# Mutating a helical minibinder against a Bacillota TIR domain protein

The starting design was a 70-residue minibinder that lay with its first two helices against a helical surface of the target, a CD-NTase-associated protein 12/Pycsar effector TIR domain-containing protein from Bacillota.

Target sequence: MNSRELLELEQNPYILLFLDNLYKKRICEYHDLFNSWTNCFIEAGIQVFIVKKEIKDKRDLNPNFIYIDSCDNEVYSDFHIYQKKSIFGKEQIIYKSCFFVIYESKILKEFKRINQLTLEKALFLAIDKKNEKNNKKIKKMIDMNKKL

Starting design: SDKDFPTFLALAIREFRALADQGLPLSRRTFERLVREARVNYSELKAAGASDAELARGAKEFVRRFYARL

A model of the two together, with the target as the first chain:
């Protein structure tokens, strides 16, 4: 799956999380935190997509999230997940972002940290864009009725 | 730490959507206020030793009051 496809997974605003860029200890911690917010995502109608190449046990998967187990290598640089720098011939990896709010093939917001505050901010933005879409549809219907 | 709060908030969102089904959609400012007030109500219920059933009723009652003030 390439970067364009990852920007076009859903018509409504959605969340895209990259777990592959994290240390093993933090992967479990961050996945558990997202899992604890599952019902908030469901009730808000916001789909979560998770990029994770290696799944040890399918029983650890959340049935309410969509898991992506394959993506192109350039995705990690395109989404600013990490940047490789060569300093005196030694490669360094700098991690930048780990999850995103996406709508209409655009990154609305990117986040470097996963905590309750960033999940709240991501949820707020996704709901706001969903409501903005609905308000435009209502206004168009009102304007059409005035012309009739 | 506060893993029960997302559950309380999810119930609050569900009840709010049910009340607002034919009303105005939730703005960002209104949702931010909903979350802030939901956390206060949740903390009060937890301090009082609320059960899961009492938290669920509390979420509904909180949202009905919140919606009435919009």
């Amino acid at each position: 799956m390439n970067s364009r496809e990852l920007l076009e997974l859903e018509q409504n605003p959605y969340i895209l999380l990259f777990l592959d860029n994290l240390y093993k200890k933090r992967i479990c911690e961050y996945h558990d935190l997202f899992n604890s917010w599952t019902n908030c995502f469901i009730e808000a109608g916001i789909q979560v997509f998770i990029v994770k190449k290696e799944i040890k046990d399918k029983r650890d998967l959340n049935p309410n999230f969509i898991y992506i187990d394959s993506c192109d290598n350039e995705v990690y640089s395109d989404f600013h997940i990490y940047q490789k720098k060569s300093i005196f011939g030694k490669e360094q990896i700098i991690y930048k972002s780990c999850f995103f709010v996406i709508y209409e093939s655009k990154i609305l917001k990117e986040f470097k940290r996963i905590n309750q505050l960033t999940l709240e901010k991501a949820l707020f933005l996704a709901i706001d864009k969903k409501n903005e879409k609905n308000n435009k549809k209502i206004k168009k219907m009102i304007d059409m009725n005035k012309k009739l | 730490s506060d893993k029960d709060f997302p559950t309380f908030l999810a119930l609050a969102i569900r009840e709010f959507r049910a009340l607002a089904d034919q009303g105005l959609p939730l703005s960002r400012r209104t949702f931010e206020r909903l979350v802030r007030e939901a956390r206060v109500n949740y903390s009060e219920l937890k301090a009082a030793g609320a059960s899961d059933a009492e938290l669920a009723r509390g979420a509904k009652e909180f949202v009905r009051r919140f919606y009435a003030r919009l």

Binder helix 1 covered target Ser36, Trp37, Asn39, Cys40 and Glu43. The following loop reached target Asn131, and helix 2 ran along target Gln116, Glu120, Leu123, Phe124, Ile127 and Asp128. All structures and binding effects here were computed, not measured, and may be mistaken. Every mutation was in the binder.

## Step 1: p.Leu9Ser, p.Leu26Gln

Leu9 rested on target Trp37 and Cys40, and the Leu26 backbone hydrogen-bonded to target Asn131. The calculation disfavored the pair. No reliable pose emerged, perhaps because small, polar serine could not replace leucine's hydrophobic packing.

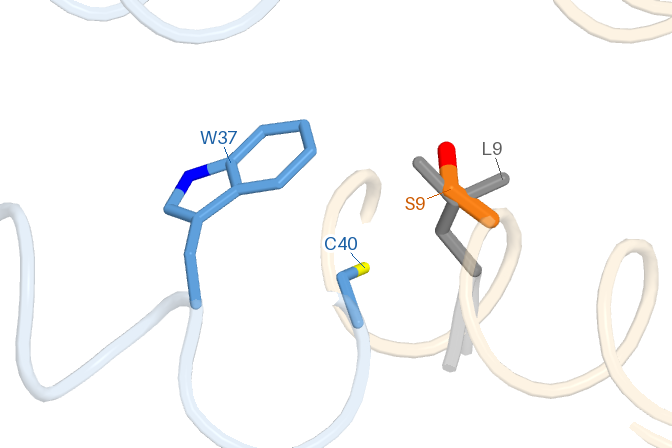
p.Leu9Ser beside target Trp37 and Cys40, with the old side chain gray, the new one orange and target residues blue. Dashes in these pictures mark polar contacts in a single prediction; a bond that most other predictions lack is treated as absent in the text.

## Step 2: p.Leu26Met, p.Arg28Asn

Leu26 held its backbone bond to target Asn131, while Arg28 lay against target Asp128. Predicted binding hardly changed, and the starting design stayed. Asn28 hydrogen-bonded to Asp128, possibly offsetting Met26's faint contact with Asn131 and packing lost elsewhere.

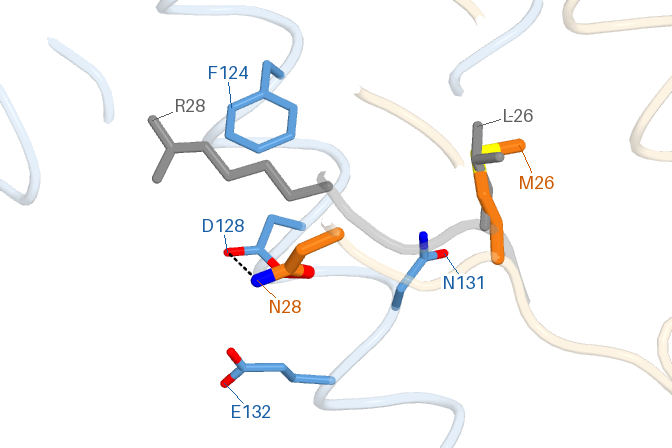
p.Arg28Asn and p.Leu26Met near target Asp128 and Asn131.

## Step 3: p.Pro6Ile, p.Ala10Asn, p.Arg14Phe, p.Phe31Trp

Pro6 touched target Ser36 and Trp37, and Ala10 target Asn39 and Cys40. Arg14 formed a salt bridge with target Glu43, and Phe31 met target Leu123, Phe124 and Ile127. By the model, this variant was less likely to bind. Its placement was uncertain; crowding or the lost charge pair could have been responsible.

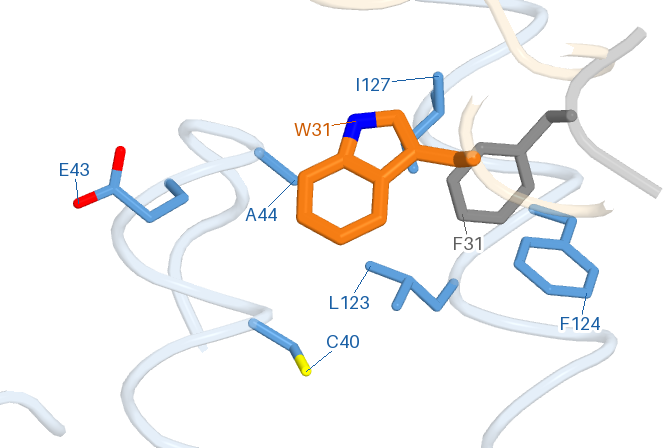
p.Phe31Trp with target Leu123, Phe124 and Ile127.

## Step 4: p.Lys3Arg, p.Thr7Asn

Neither Lys3 nor Thr7 had a steady target contact. The calculation favored this pair, which became the working design. Arg3 settled against target Ser36, and Asn7 grazed target Ser36 and Asn39. Extending the polar rim may have helped, although some contacts elsewhere disappeared.

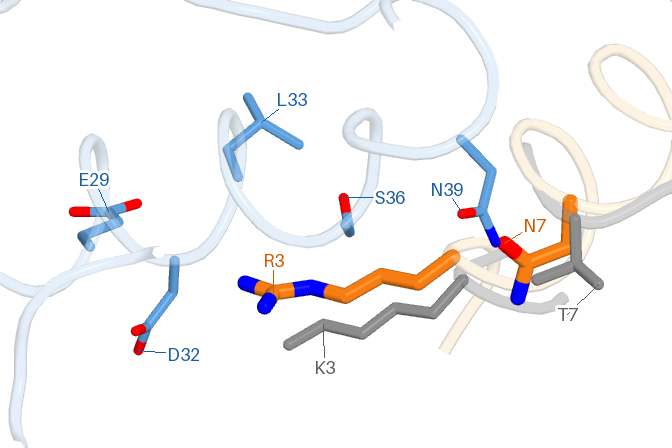
p.Lys3Arg and p.Thr7Asn near target Ser36 and Asn39.

## Step 5: p.Phe5Ile, p.Pro6Phe

Phe5 brushed target Glu120, and Pro6 sat against target Trp37. Binding became less likely, by the model, and the pair was dropped. The variant lacked a dependable pose. Phenylalanine may have been too bulky for the space that compact proline filled.

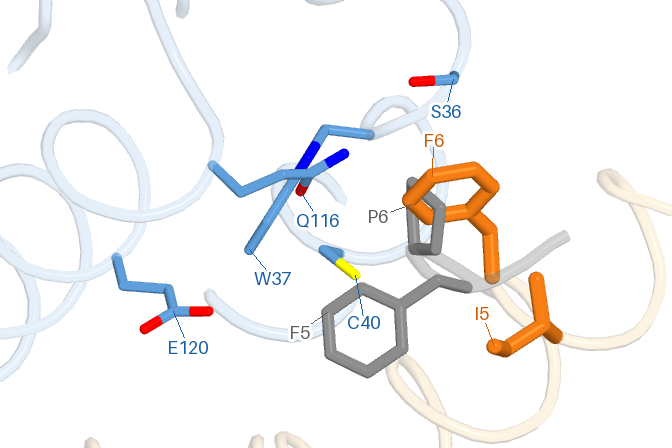
p.Pro6Phe and p.Phe5Ile near target Trp37 and Glu120.

## Step 6: p.Ala10Ile, p.Glu32Leu

Ala10 faced target Asn39 and Cys40, and Glu32 leaned on target Phe124. These mutations were strongly disfavored by the calculation. No trustworthy pose remained. Branched isoleucine could have pushed the helices apart, though Leu32 was not tested separately.

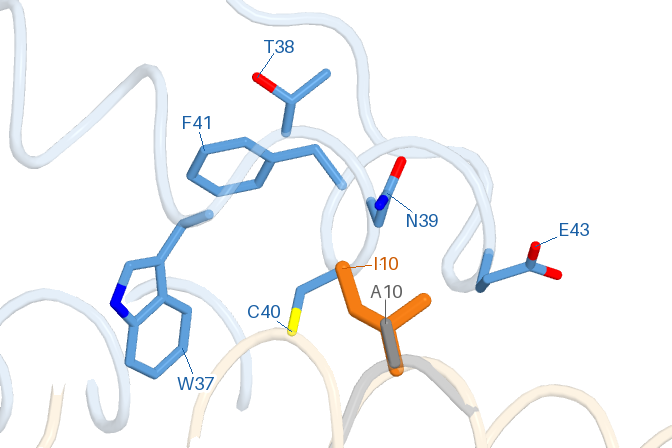
p.Ala10Ile, overlaid on the earlier design's pose, near target Asn39, Cys40 and Glu43.

## Step 7: p.Phe31Leu, p.Val35Thr

Phe31 packed against target Phe124 and Ile127, while Val35 just reached target Glu120. The model rated this variant more likely to bind, and both mutations were carried forward. Leu31 kept the hydrophobic contacts and Thr35 met Phe124, suggesting a closer fit for helix 2.

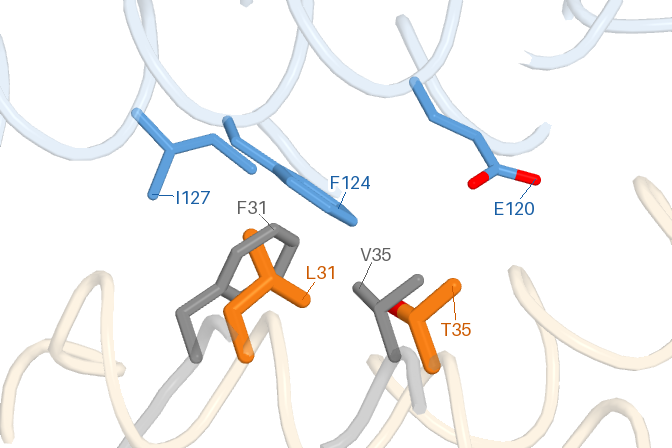
p.Phe31Leu and p.Val35Thr with target Glu120, Phe124 and Ile127.

## Step 8: p.Asp2Glu, p.Pro6Arg, p.Arg14Trp, p.Arg17Ser

Asp2 skimmed target Gln116, and Pro6 lay on target Ser36 and Trp37. Arg14 paired with target Glu43, whose backbone accepted a hydrogen bond from Arg17. This set was far less likely to bind, by the model. It could not be placed reliably, plausibly because Glu43 lost both positive neighbors while position 6 grew.

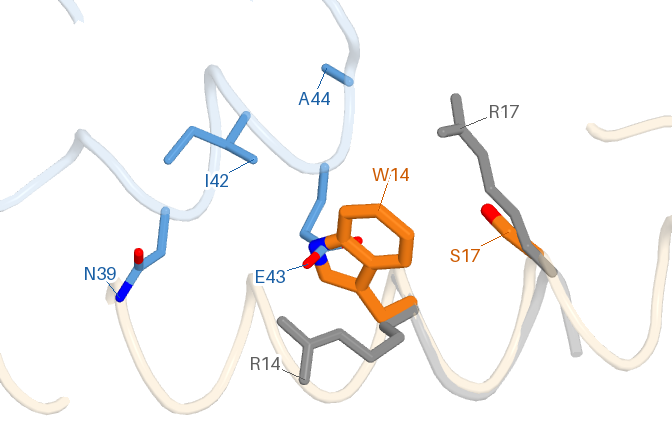
p.Arg14Trp and p.Arg17Ser, overlaid on the earlier design's pose, around target Glu43.

## Step 9: p.Arg3Lys, p.Leu31Phe

Arg3 touched target Ser36, and Leu31 target Phe124 and Ile127. The calculation was roughly indifferent to these reversions, so the working design stood. Both restored residues made the same contacts. The earlier gains may therefore have owed more to Asn7 and Thr35, although neither was isolated.

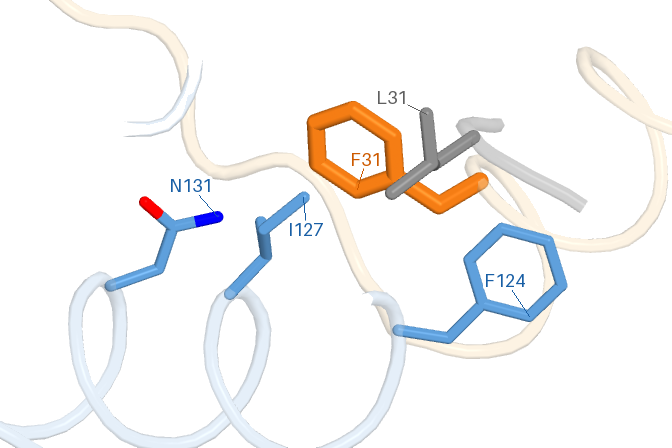
p.Leu31Phe beside target Phe124 and Ile127.

## Step 10: p.Arg14Tyr, p.Arg39Tyr

Arg14 formed a salt bridge with target Glu43. Arg39 formed one with target Glu120 and hydrogen-bonded to target Gln116. The calculation heavily disfavored the tyrosines. No convincing pose was found, probably because neutral rings could not replace the charge pairs on both helices.

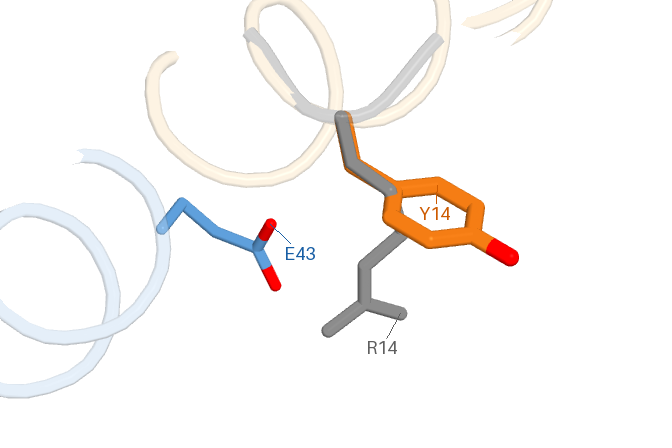
p.Arg14Tyr beside target Glu43.

## Step 11: p.Arg3Gly, p.Ser27His

Arg3 rested on target Ser36, and Ser27 lightly touched target Asn131. The model judged the variant less likely to bind, and it was set aside. His27 remained marginal, while Gly3 only grazed Ser36. Glycine may have cost both packing and helix stability.

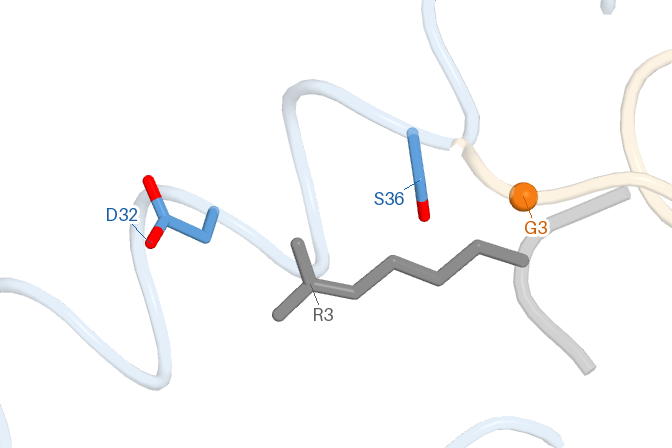
p.Arg3Gly near target Asp32 and Ser36.

## Step 12: p.Arg17Lys, p.Lys60Arg

Arg17 hydrogen-bonded to the backbone of target Glu43; Lys60, on helix 3, had no steady target contact. Favored by the calculation, the pair entered the working design. Lys17 kept the backbone bond and added a salt bridge to Glu43. That was the likelier source of the gain, since Arg60 stayed off the interface.

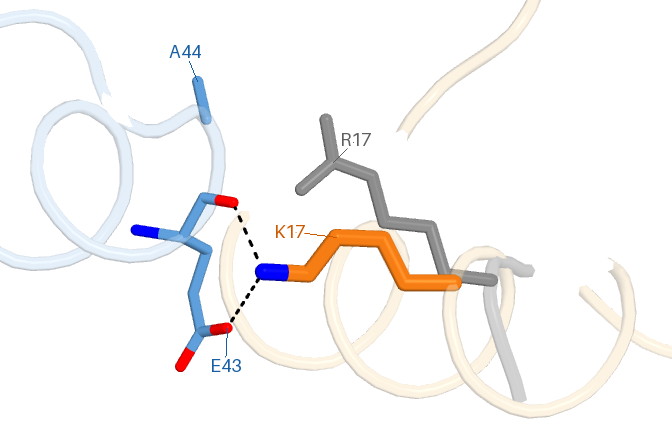
p.Arg17Lys with target Glu43 and Ala44.

## Step 13: p.Asp2Tyr, p.Lys17Asn, p.Pro25Ala, p.Arg28Ser

Asp2 had no steady target partner, Lys17 held target Glu43, Pro25 brushed target Asn131, and Arg28 packed and backbone-bonded against target Asp128. By the model, the combination was less likely to bind. Ser28 hydrogen-bonded to Asp128, and Ala25 skimmed target Asn135. Neutral Asn17 kept the backbone bond but lost the salt bridge, a plausible cause.

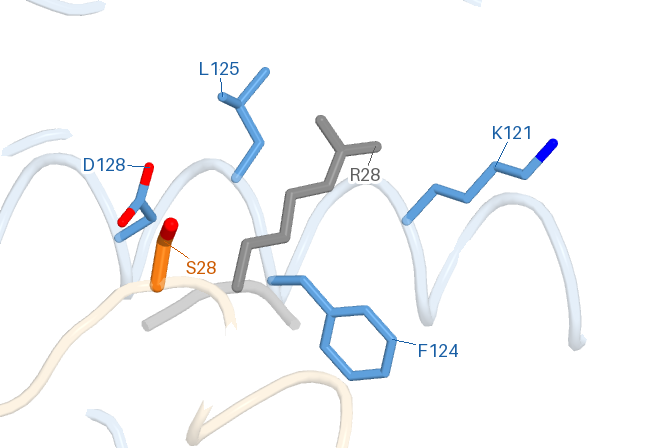
p.Arg28Ser near target Phe124 and Asp128.

## Step 14: p.Asp2Asn, p.Lys17Arg, p.Pro25Leu, p.Leu31Phe

Asp2 was free of the target, Lys17 paired with target Glu43, Pro25 grazed target Asn131, and Leu31 met target Phe124 and Ile127. The calculation disfavored this set by a wide margin. Leu25 packed against Asn131 and Phe31 added target Leu123, but Arg17 lacked the salt bridge. The contacts did not explain so large a drop.

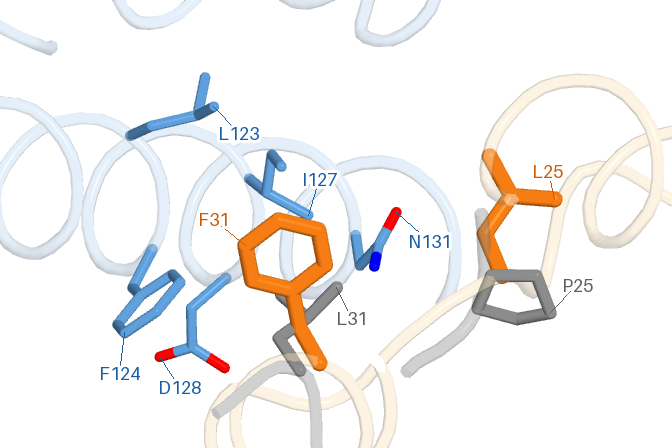
p.Leu31Phe and p.Pro25Leu with target Leu123, Phe124, Ile127 and Asn131.

## Step 15: p.Asp2Glu, p.Lys17Arg

Asp2 again lacked a target contact, while Lys17 engaged both backbone and side chain of target Glu43. This pair was disfavored by the calculation. Arg17 kept only the backbone bond, and Arg28 lost its backbone bond to target Asp128. Lysine's shorter reach seemed to suit Glu43, though every replacement of Lys17 also changed Asp2.

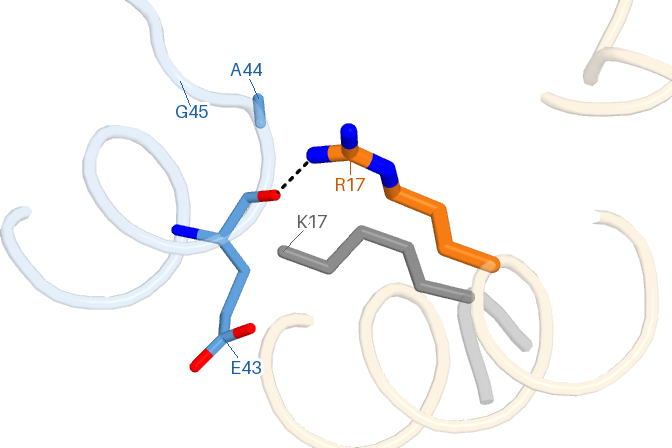
p.Lys17Arg near target Glu43, Ala44 and Gly45.

## Step 16: p.Ala10Gly, p.Gln22Gly, p.Leu24Arg, p.Ser27Thr

Ala10 packed against target Asn39 and Cys40, and Gln22 had no steady contact. Leu24 touched target Ile127 and backbone-bonded to target Asn131, while Ser27 brushed target Asp128. The variant was more likely to bind, by the model, and became the working design.

Gly10 sat lightly against the target, Thr27 grazed Asn131, and Gly22 and Arg24 made no steady contact. Ile13 gained Cys40, and Arg28 gained target Phe124 and a salt bridge to Asp128, although Asn7 and the Arg28 backbone lost hydrogen bonds. The binder may have reseated, with no single mutation clearly responsible.

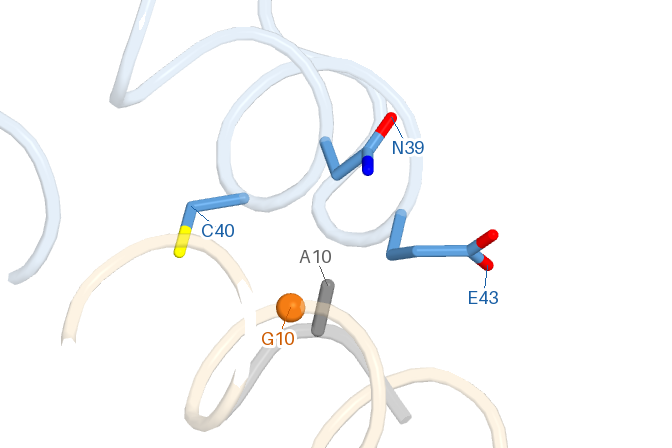
p.Ala10Gly facing target Asn39, Cys40 and Glu43.

## Step 17: p.Gly23Lys, p.Arg29Glu

Neither Gly23 nor Arg29 steadily touched the target. The modelled likelihood of binding stayed about level, and the pair was not kept. Both new residues remained off the interface, which probably explained the tolerance.

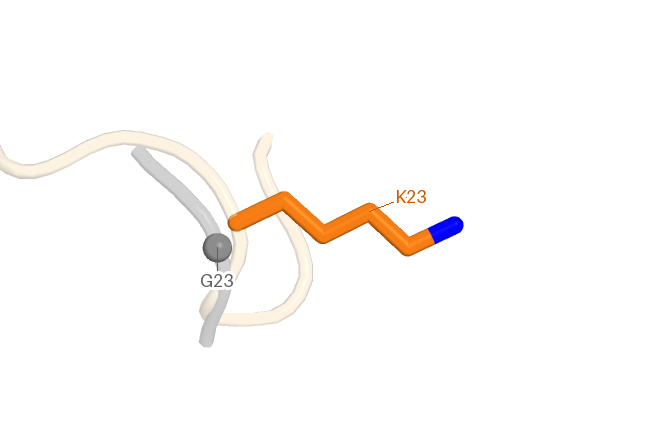
p.Gly23Lys, with no target residue close enough to draw.

## Step 18: p.Asn7Asp, p.Arg39Ile

Asn7 skimmed target Ser36 and Asn39, and Arg39 formed a salt bridge with target Glu120. Binding was far less likely, by the model. Asp7 kept the light contacts, but Ile39 only brushed target Gln116 and Glu120, and Lys17 lost its bridge to target Glu43. Removing positive charge and adding negative charge probably suited this acidic surface poorly.

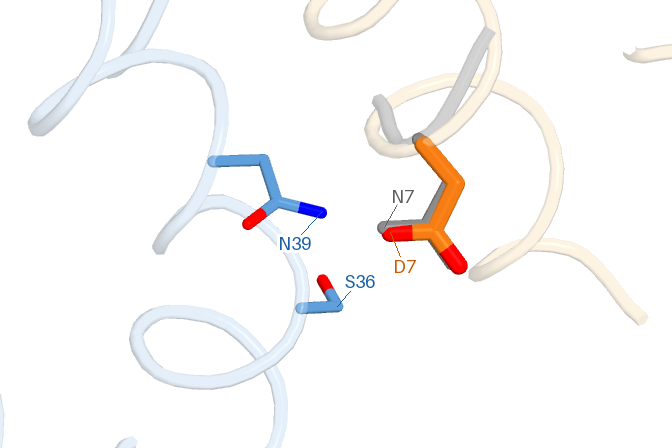
p.Asn7Asp near target Ser36 and Asn39.

## The final design and the target's preferences

The best design came from step 16 and carried the mutations of steps 4, 7, 12 and 16. It had a confidently modelled interface and was far more likely to bind than the start, by the model.

Final design: SDRDFPNFLGLAIREFKALADGGRPLTRRTLERLTREARVNYSELKAAGASDAELARGAREFVRRFYARL

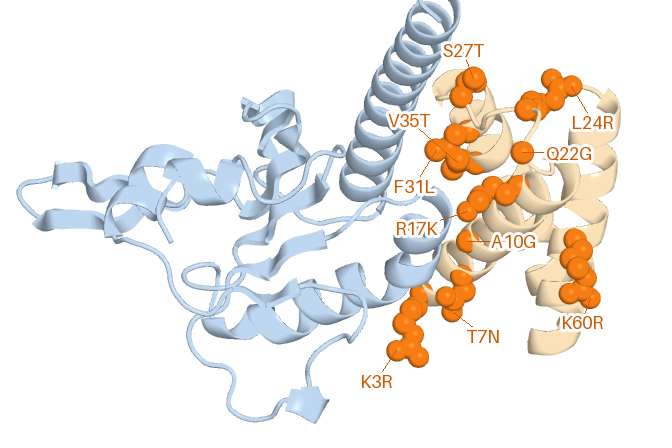
The final complex, with the target pale blue, the binder pale orange and side chains differing from the start as orange spheres.

The predictions favored hydrophobic packing bordered by positive charges. On helix 1, binder Pro6, Leu9 and Ile13 covered target Trp37, Cys40 and Glu43, with a very small residue at position 10 and arginine or lysine at position 3 against target Ser36. On helix 2, leucine or phenylalanine at position 31 met target Phe124 and Ile127, with binder Glu32 and Thr35 also on Phe124.

Around this core, binder Arg14 and Lys17 faced target Glu43, Arg28 paired with target Asp128, and Arg39 with target Glu120. The binder's Leu26 backbone held target Asn131.

Although mutations were always tested in groups, the calculations argued against enlarging binder positions 6 or 10, making position 9 small and polar, or removing the positive charge at 14, 17 or 39.